The target was a DUF306 domain-containing protein from Mesorhizobium.

Target sequence: MFSILLVQAGSKNAEEASGVSLAGTEWRVLELDGKSADTNVTSTLVFDADGAVSGNGGCNAFRGDVDIEGTTMKFGRLASTMMACEDAKSVQEAVFHAALSQTAAYSVQDGNLMLVDAAGKTVARLGAV

Starting minibinder sequence: NKLKKKLKKIKRVPVDNGVEFYAYYKNGKLKMRFRFPKGFSDKEIKEIKEYFLELMDKEYKKLKQ

Here is the predicted structure of the unmutated complex.
Amino acid sequence: MFSILLVQAGSKNAEEASGVSLAGTEWRVLELDGKSADTNVTSTLVFDADGAVSGNGGCNAFRGDVDIEGTTMKFGRLASTMMACEDAKSVQEAVFHAALSQTAAYSVQDGNLMLVDAAGKTVARLGAV
Amino acid sequence: NKLKKKLKKIKRVPVDNGVEFYAYYKNGKLKMRFRFPKGFSDKEIKEIKEYFLELMDKEYKKLKQ
């Protein structure tokens, strides 16, 4: 009697990038580079229609473009206001803009937007507003 | 919004890496500066500039409270 060896192909449920439309959504930064955002600093990201984005870095408002194809995401140049703020806001703003510039992909998990760099590292986690 | 239309002087200044705008209140006090890196079209600059001016008008109303 021969035993049939069943080799189960690893069925990786390929998360189909069922692209959740981001247009019209607003997000608040919860973590940058694995560290919690400062509770006194609000950083936001808003996806508008037609690939426009806007938000506040913590101190200054910004606006520009994002290119989204499937799960890839790349922010373009961002115009901004130019005011000085206290150090906590300026520091978080700089880290947030660095995360935006490094972003190559995204995912949405349990109401969180995850921004991911080209190496697959999560550089920002944002909660839905 | 009526207050946004009453912000009364916006100066455009070319800079090495783009253009800056200086928006002033009627009393001549500088309210805000904006920076646009190179690569924005004139249409984009117009639209984003108006977006920032709306935000500034909101901020101005808060200060008058």

All structures and changes in binding reported here were predicted by computation, and none was measured.

The first step introduced p.Arg35Phe and p.Met56Val into the starting binder. Arg35, in strand 3, formed a backbone hydrogen bond with target Ser80 and lay against target Met82; Met56, in helix 2, had no lasting target contact. Per the model, the pair probably enhanced recognition of the target, and the variant became the current lead. Phe35 kept both interactions, Val56 stayed off the interface, and binder Gly39 gained a backbone hydrogen bond to target Arg77. An aromatic ring may suit the nonpolar methionine better than a charged side chain does, although neither change was tested alone.

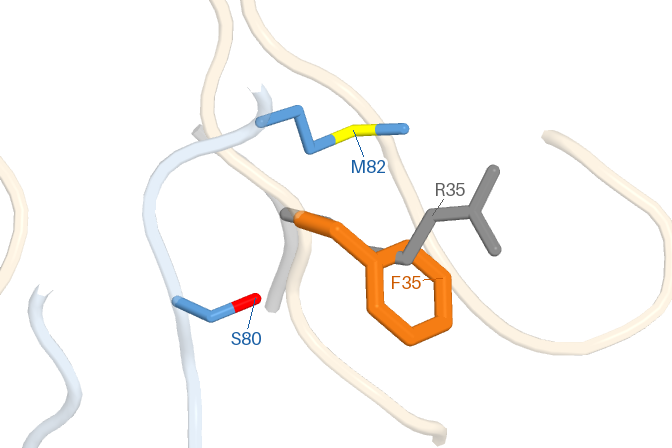
The p.Arg35Phe change beside target Ser80 and Met82, with the old side chain in gray, the new one in orange and target residues in blue. Each close-up shows one of several predicted models, with close polar atoms joined by dashes; only those that persist from model to model count as bonds in the text.

The next step combined p.Lys8Tyr, p.Phe21Ile and p.Arg33Lys. Of the original residues, only Arg33 in strand 3 engaged the target, pairing with the backbone of its Met82 and resting against that residue. Relative to the current lead, the changes did not appreciably alter the predicted association, and they were not retained. Lys33 reproduced both contacts, as might be expected of another long, flexible side chain, while Tyr8 and Ile21 formed none that persisted.

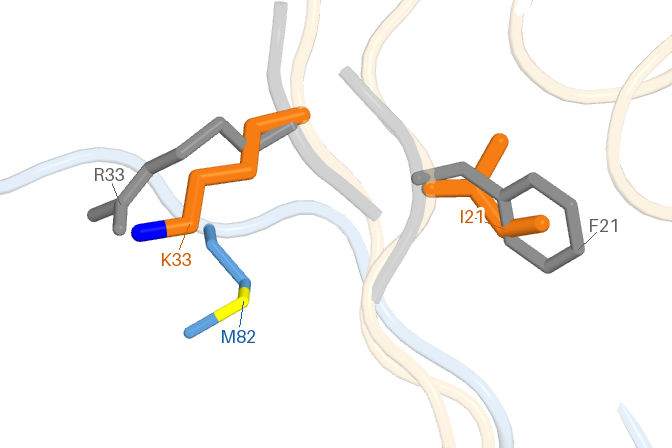
The p.Arg33Lys and p.Phe21Ile changes, with target Met82.

The changes p.Arg33His and p.Pro37Arg followed, both in strand 3. Arg33 adjoined target Met82, and Pro37 sat against target Arg77 and Leu78. Incorporating them was predicted to reduce affinity sharply, so the current lead stood. The variant could not be placed reliably on the target. Replacing a rigid proline with a positive side chain near target Arg77 may have been unfavorable, but histidine could also have contributed.

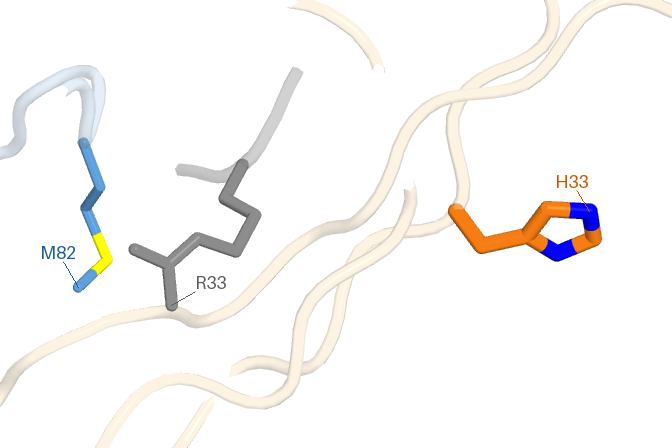
The p.Arg33His change near target Met82, with the variant superimposed on the earlier pose.

Another step paired p.Phe40Gln with p.Leu55Lys. Phe40, in the loop after strand 3, covered target Arg77, Leu78 and Ala79, whereas Leu55 in helix 2 only grazed target Ala61. The variant was modelled as a worse binder than the current lead and was set aside. Gln40 traded the ring's packing for a hydrogen bond to the backbone of target Arg77, and Lys55 made no stable contact. The new bond presumably failed to repay the loss of nonpolar contact.

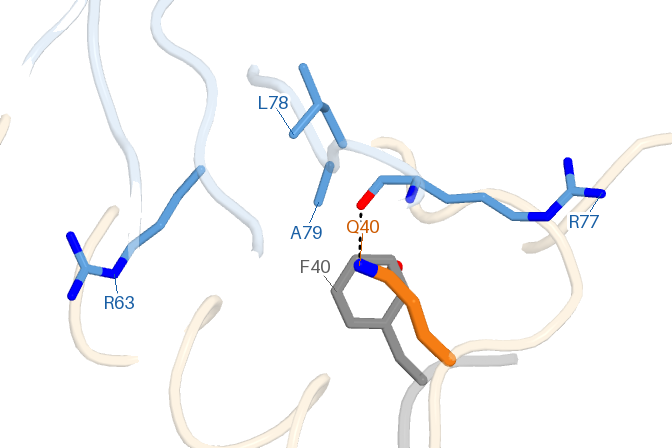
The p.Phe40Gln change, with target Arg63, Arg77, Leu78 and Ala79.

Strand 3 was then changed by p.Met32Ala, p.Arg33Lys and p.Phe34Leu. Met32 and Phe34 both lay against target Thr81, with Arg33 between them pairing with target Met82. What followed for predicted binding was enhancement, and this variant became the current lead. Ala32 no longer reached the target, Lys33 and Leu34 preserved their predecessors' contacts, and the bond from binder Gly39 to target Arg77 disappeared. These contacts did not explain the gain. Smaller side chains may have let the strand settle better around target Thr81, but no change was isolated.

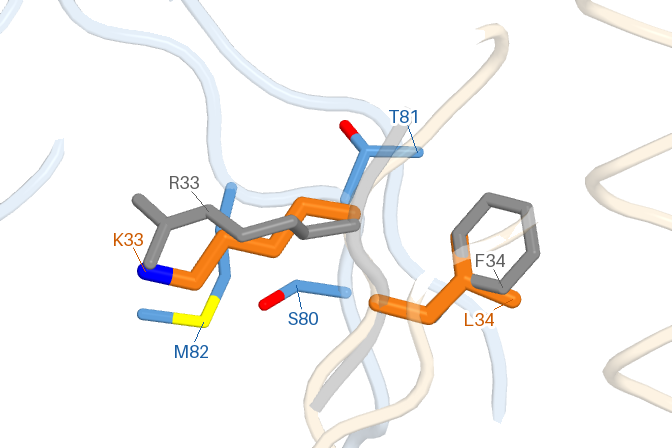
The p.Arg33Lys and p.Phe34Leu changes, with target Ser80, Thr81 and Met82.

The following step comprised p.Lys2Asn in helix 1 and p.Lys31Ala in strand 3, where neither lysine touched the target consistently. Once these were introduced, the modelled interaction persisted essentially unaltered, and the current lead was kept. The replacements also stayed clear of the target, suggesting that these charges contributed little.

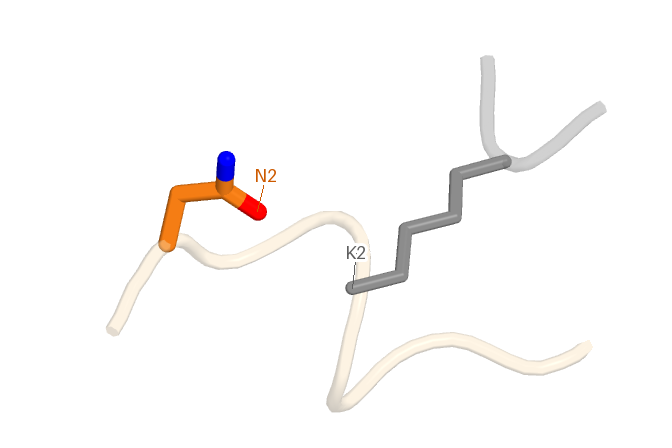
The p.Lys2Asn change, with the old binder superimposed on the new pose and no target residue close enough to show.

Next came p.Val15Thr in strand 1 and p.Lys29Pro in a loop, both at positions without sustained target contact. Per the model, they probably left recognition intact, and they were not adopted. Neither new residue engaged the target, so the added hydroxyl and the stiffer backbone were apparently accommodated outside the interface.

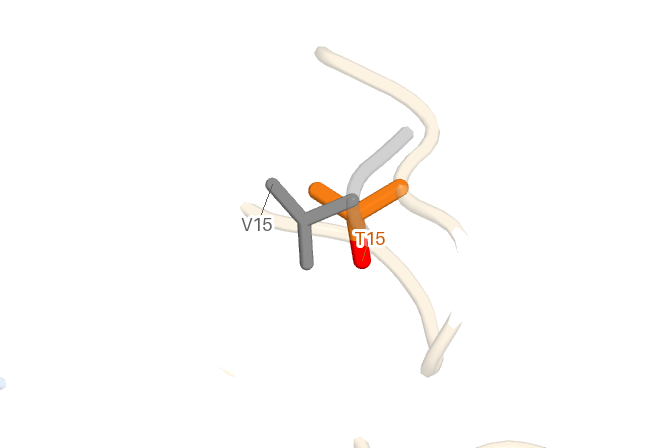
The p.Val15Thr change, with no target residue near enough to be drawn.

A further step combined p.Lys33Arg, p.Phe35His and p.Phe40Leu. Lys33 and Phe35 paired with the backbones of target Met82 and Ser80, respectively, and both rested on Met82; Phe40 spanned target Arg77 to Ala79. Relative to the current lead, the changes weakened the predicted association and were discarded. Arg33 and His35 maintained the contacts at their positions, but Leu40 reached only target Arg77, while binder Pro37 picked up target Ala79. As with glutamine earlier, reduced coverage from position 40 was a plausible cause, though the more polar ring at 35 may have added to it.

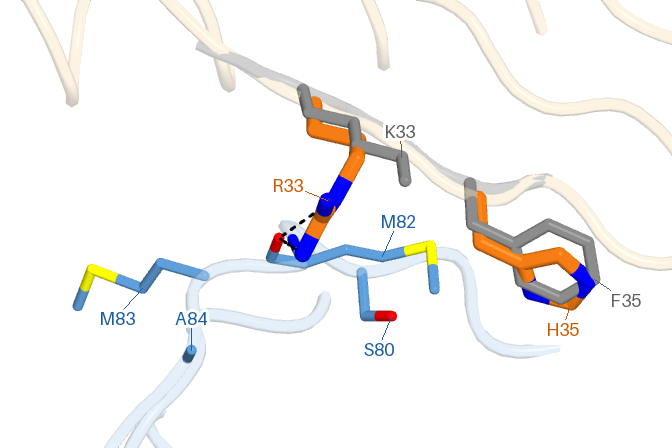
The p.Lys33Arg and p.Phe35His changes, with target Ser80, Met82, Met83 and Ala84.

The changes p.Lys5Met and p.Lys6Asp in helix 1 were then made with p.Ser41Thr in a loop. None of the original residues held a contact with the target. Incorporating them was not expected to alter affinity appreciably, and the current lead remained. The new residues likewise lay outside the interface, which probably explained why even a charge reversal was tolerated.

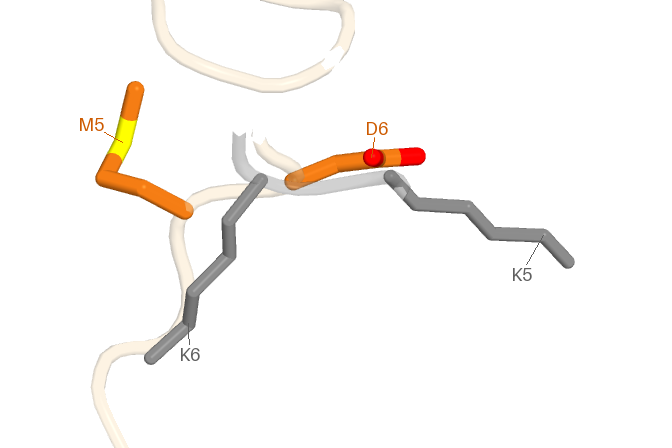
The p.Lys5Met and p.Lys6Asp changes, with the old binder overlaid on the new pose and no target residue within drawing range.

Consecutive residues of strand 3 received p.Phe35Met, p.Phe36Asp and p.Pro37Arg. On the target, Phe35 had engaged Ser80 and Met82, Phe36 had met Ala79, and Pro37 had met Arg77 and Leu78. This variant was predicted to be a far worse binder than the current lead and was dropped. No dependable binding arrangement emerged. Aspartate would be a poor partner for the methyl group of target Ala79, and Arg37 had already accompanied one large decline, but their effects could not be separated.

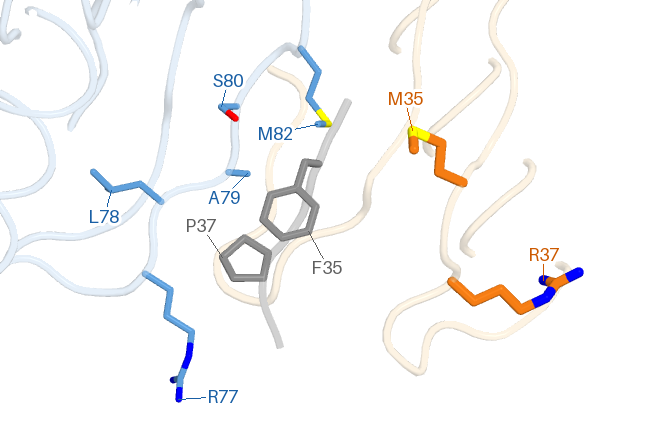
The p.Phe35Met and p.Pro37Arg changes near target Arg77 to Ser80 and Met82, with the variant superimposed on the earlier pose.

The binder was next changed by p.Leu34Tyr, p.Phe36Leu and p.Leu55Val. Leu34 lay against target Thr81 and Phe36 against target Ala79, while Leu55 brushed target Ala61. What followed for computed binding was severe impairment, and the changes were not kept. Each replacement packed against the same target residue. Binder Pro37 and Ile48 gained contact with target Ala79, and binder Phe40 lost target Leu78. These modest shifts did not account for so large a decline, although moving aromatic bulk from position 36 to 34 may have disturbed the strand's fit.

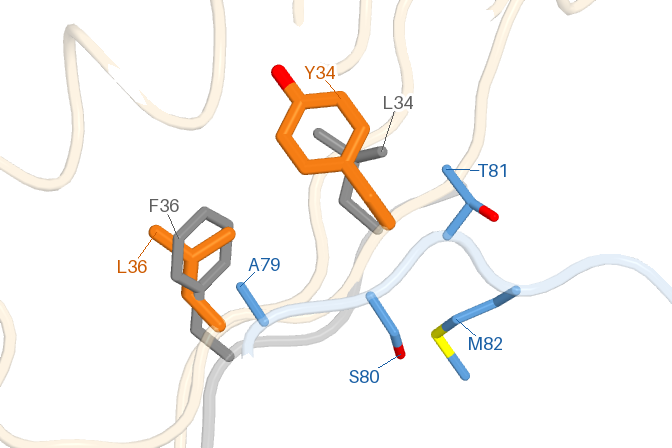
The p.Leu34Tyr and p.Phe36Leu changes, with target Ala79 to Met82.

Another step joined p.Glu20Pro, p.Lys33Tyr and p.Leu34Lys. Glu20 in strand 2 and Lys33 both adjoined target Met82, and Leu34 adjoined target Thr81. Once these were introduced, the predicted interaction weakened greatly, leaving the current lead in place. The complex was too uncertain for contacts to be assigned. Proline lacks the amide hydrogen used in strand pairing and may have distorted the binder's sheet, while Lys34 put a charge at a previously nonpolar contact.

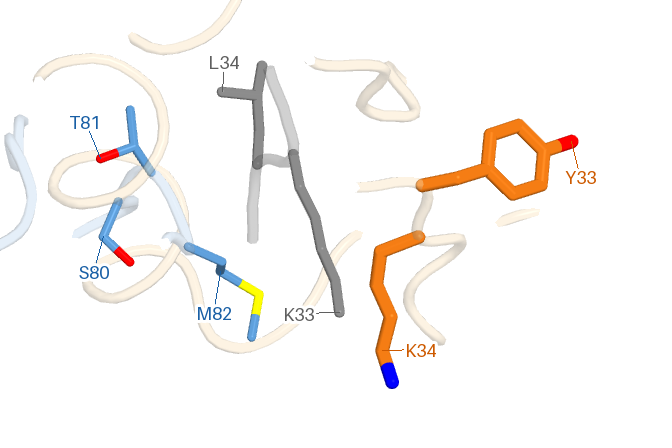
The p.Lys33Tyr and p.Leu34Lys changes near target Ser80 to Met82, with the variant overlaid on the earlier pose.

The pair p.Glu20Thr and p.Phe52Met followed. Glu20 touched target Met82, whereas Phe52, in helix 2, bridged the target segments Ala61 to Arg63 and Ala79 to Thr81. Per the model, the pair probably impaired recognition severely, and it was not carried forward. The variant had no well-defined position on the target. Flexible methionine may have been unable to fill the space of the broad, flat ring, though an effect of Thr20 was not excluded.

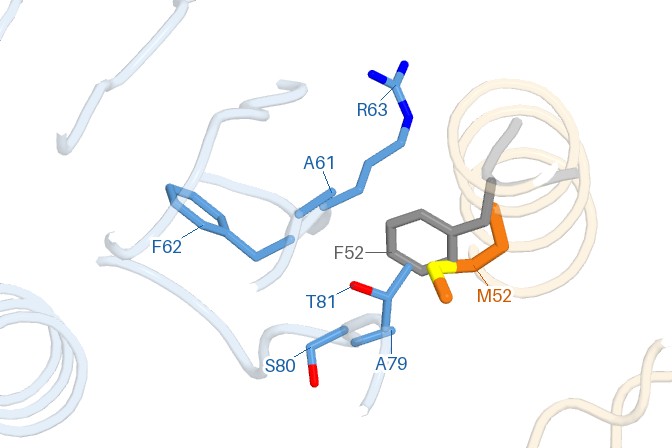
The p.Phe52Met change near target Ala61 to Arg63 and Ala79 to Thr81, with the variant superimposed on the earlier pose.

The subsequent step coupled p.Lys8Tyr in helix 1 with p.Glu50Asp in helix 2; neither original residue contacted the target steadily. Relative to the current lead, the changes left the computed association about the same and were not retained. Tyr8 and Asp50 found no target partner, so their altered shapes presumably mattered little.

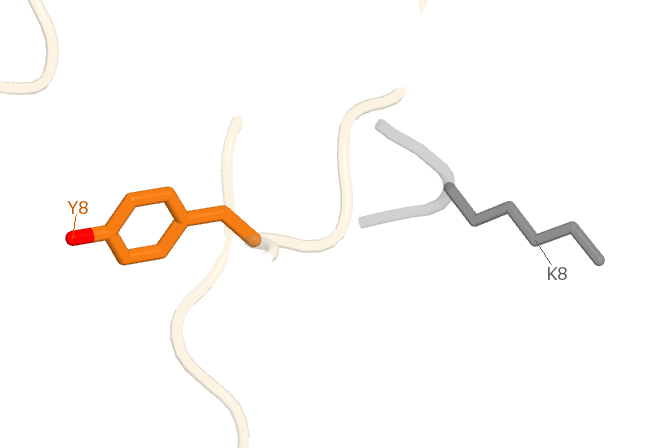
The p.Lys8Tyr change, with the old binder overlaid on the new pose and no target residue close enough to show.

The change p.Lys8Tyr was also tested with p.Lys9Asp, replacing adjacent helix 1 lysines that lay off the interface. Incorporating both was predicted to have little effect on affinity, and the current lead was unchanged. Neither replacement engaged the target, again suggesting that positive charge on this helix was dispensable.

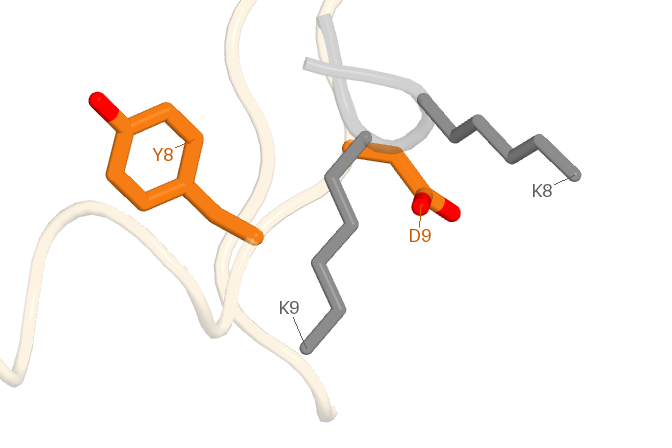
The p.Lys8Tyr and p.Lys9Asp changes, with the old binder superimposed on the new pose and no target residue in range.

Then p.Gly39Gln was combined with p.Phe52Leu. Gly39, in the loop after strand 3, skimmed target Arg77, and Phe52 lay across target Ala61 to Arg63 and Ala79 to Thr81. The variant was modelled as a much worse binder than the current lead and was set aside. Gln39 remained marginal to the interface, Leu52 lost target Arg63, and binder Lys38 lost its backbone hydrogen bond to target Arg77. Leucine probably underfilled the site, and replacing glycine may have restricted the loop's conformation.

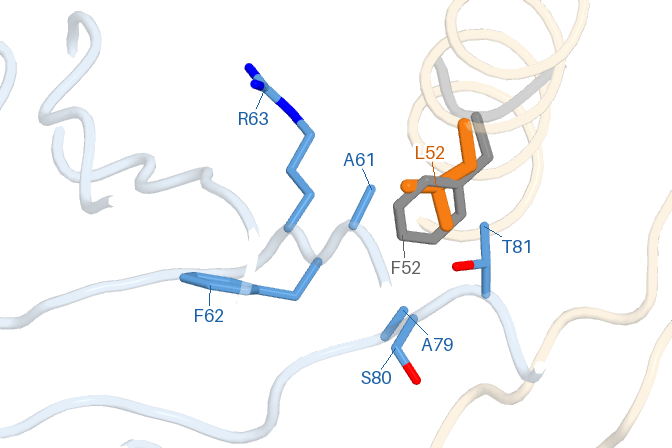
The p.Phe52Leu change, with target Ala61 to Arg63 and Ala79 to Thr81.

The binder was also changed by p.Phe36Tyr and p.Tyr51Ala. Phe36 rested on target Ala79, and Tyr51, in helix 2, on target Ser54 and Arg63. What followed for predicted binding was marked impairment, so neither change was adopted. No credible placement on the target was obtained. Alanine would remove the ring lying against target Arg63, and the hydroxyl of Tyr36 might fit poorly at a nonpolar contact; either could have been responsible.

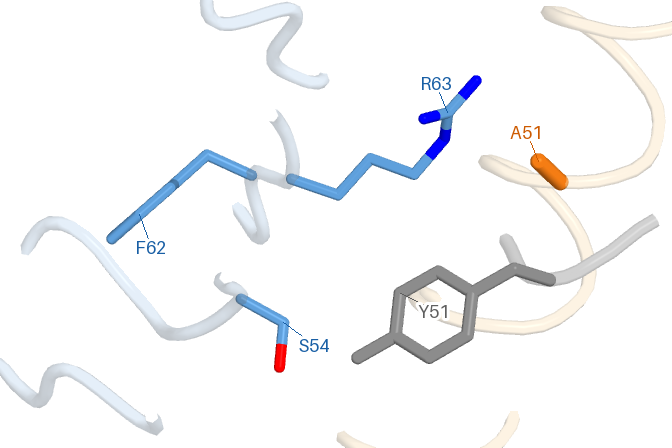
The p.Tyr51Ala change, with target Ser54, Phe62 and Arg63.

The changes p.Leu34Met and p.Phe52Leu were made together. Leu34 met target Thr81, which Phe52 also touched while bridging the two target segments. Once they were introduced, the modelled interaction weakened, and the current lead was retained. Met34 kept its contact, but Leu52 reached neither Arg63 nor Ala79 of the target. Incomplete filling again seemed likely, and the milder decline than with Gln39 suggested that the accompanying change also mattered.

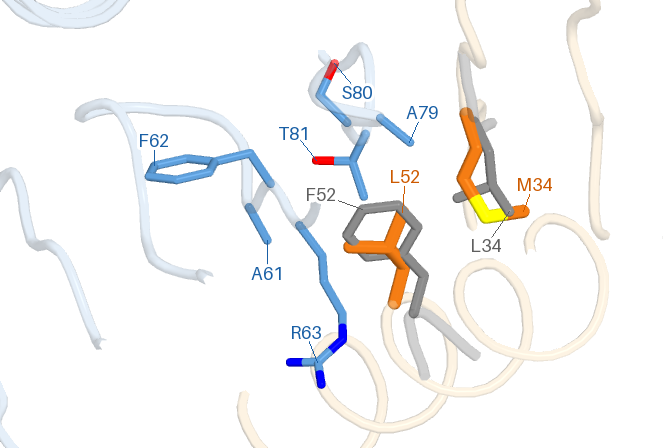
The p.Phe52Leu and p.Leu34Met changes, with target Ala61 to Arg63 and Ala79 to Thr81.

The best design overall came from the fifth step and carried p.Met32Ala, p.Arg33Lys, p.Phe34Leu, p.Arg35Phe and p.Met56Val. It was predicted to bind far better than the starting design, with a confidently modelled interface.

Final sequence: NKLKKKLKKIKRVPVDNGVEFYAYYKNGKLKAKLFFPKGFSDKEIKEIKEYFLELVDKEYKKLKQ

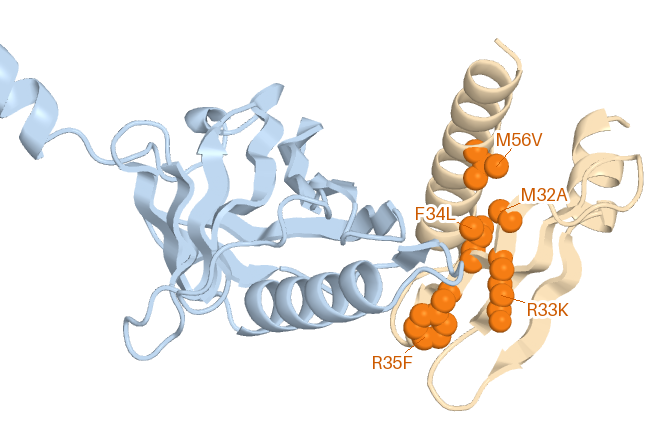
The whole final complex, with the target in pale blue, the binder in pale orange and side chains differing from the start as orange spheres.

The predictions favored a binder strand paired through positions 33 and 35 with the backbone of target Met82 and Ser80. Its preferred side chains were a long, flexible residue at 33 and phenylalanine at 35 against target Met82, leucine at 34 against target Thr81, phenylalanine at 36 over target Ala79, and proline at 37 beside target Arg77 and Leu78; alanine sufficed at 32. In the following loop, they favored Gly39, the backbone bond from Lys38 to target Arg77, and Phe40 covering target Arg77 to Ala79. In helix 2, they favored Tyr51 against target Ser54 and Arg63, and Phe52 bridging both target segments. Binder Ile48 also touched target Arg63, and binder Glu44 sat near the like charge of target Asp65, but neither was varied.

Because changes always came in groups, these preferences remained inferences. The predictions argued against replacing the rings at binder positions 36, 40, 51 and 52, placing charges at 34, 36 or 37, and substituting Glu20 beside target Met82, while changes in helix 1 offered no evident benefit.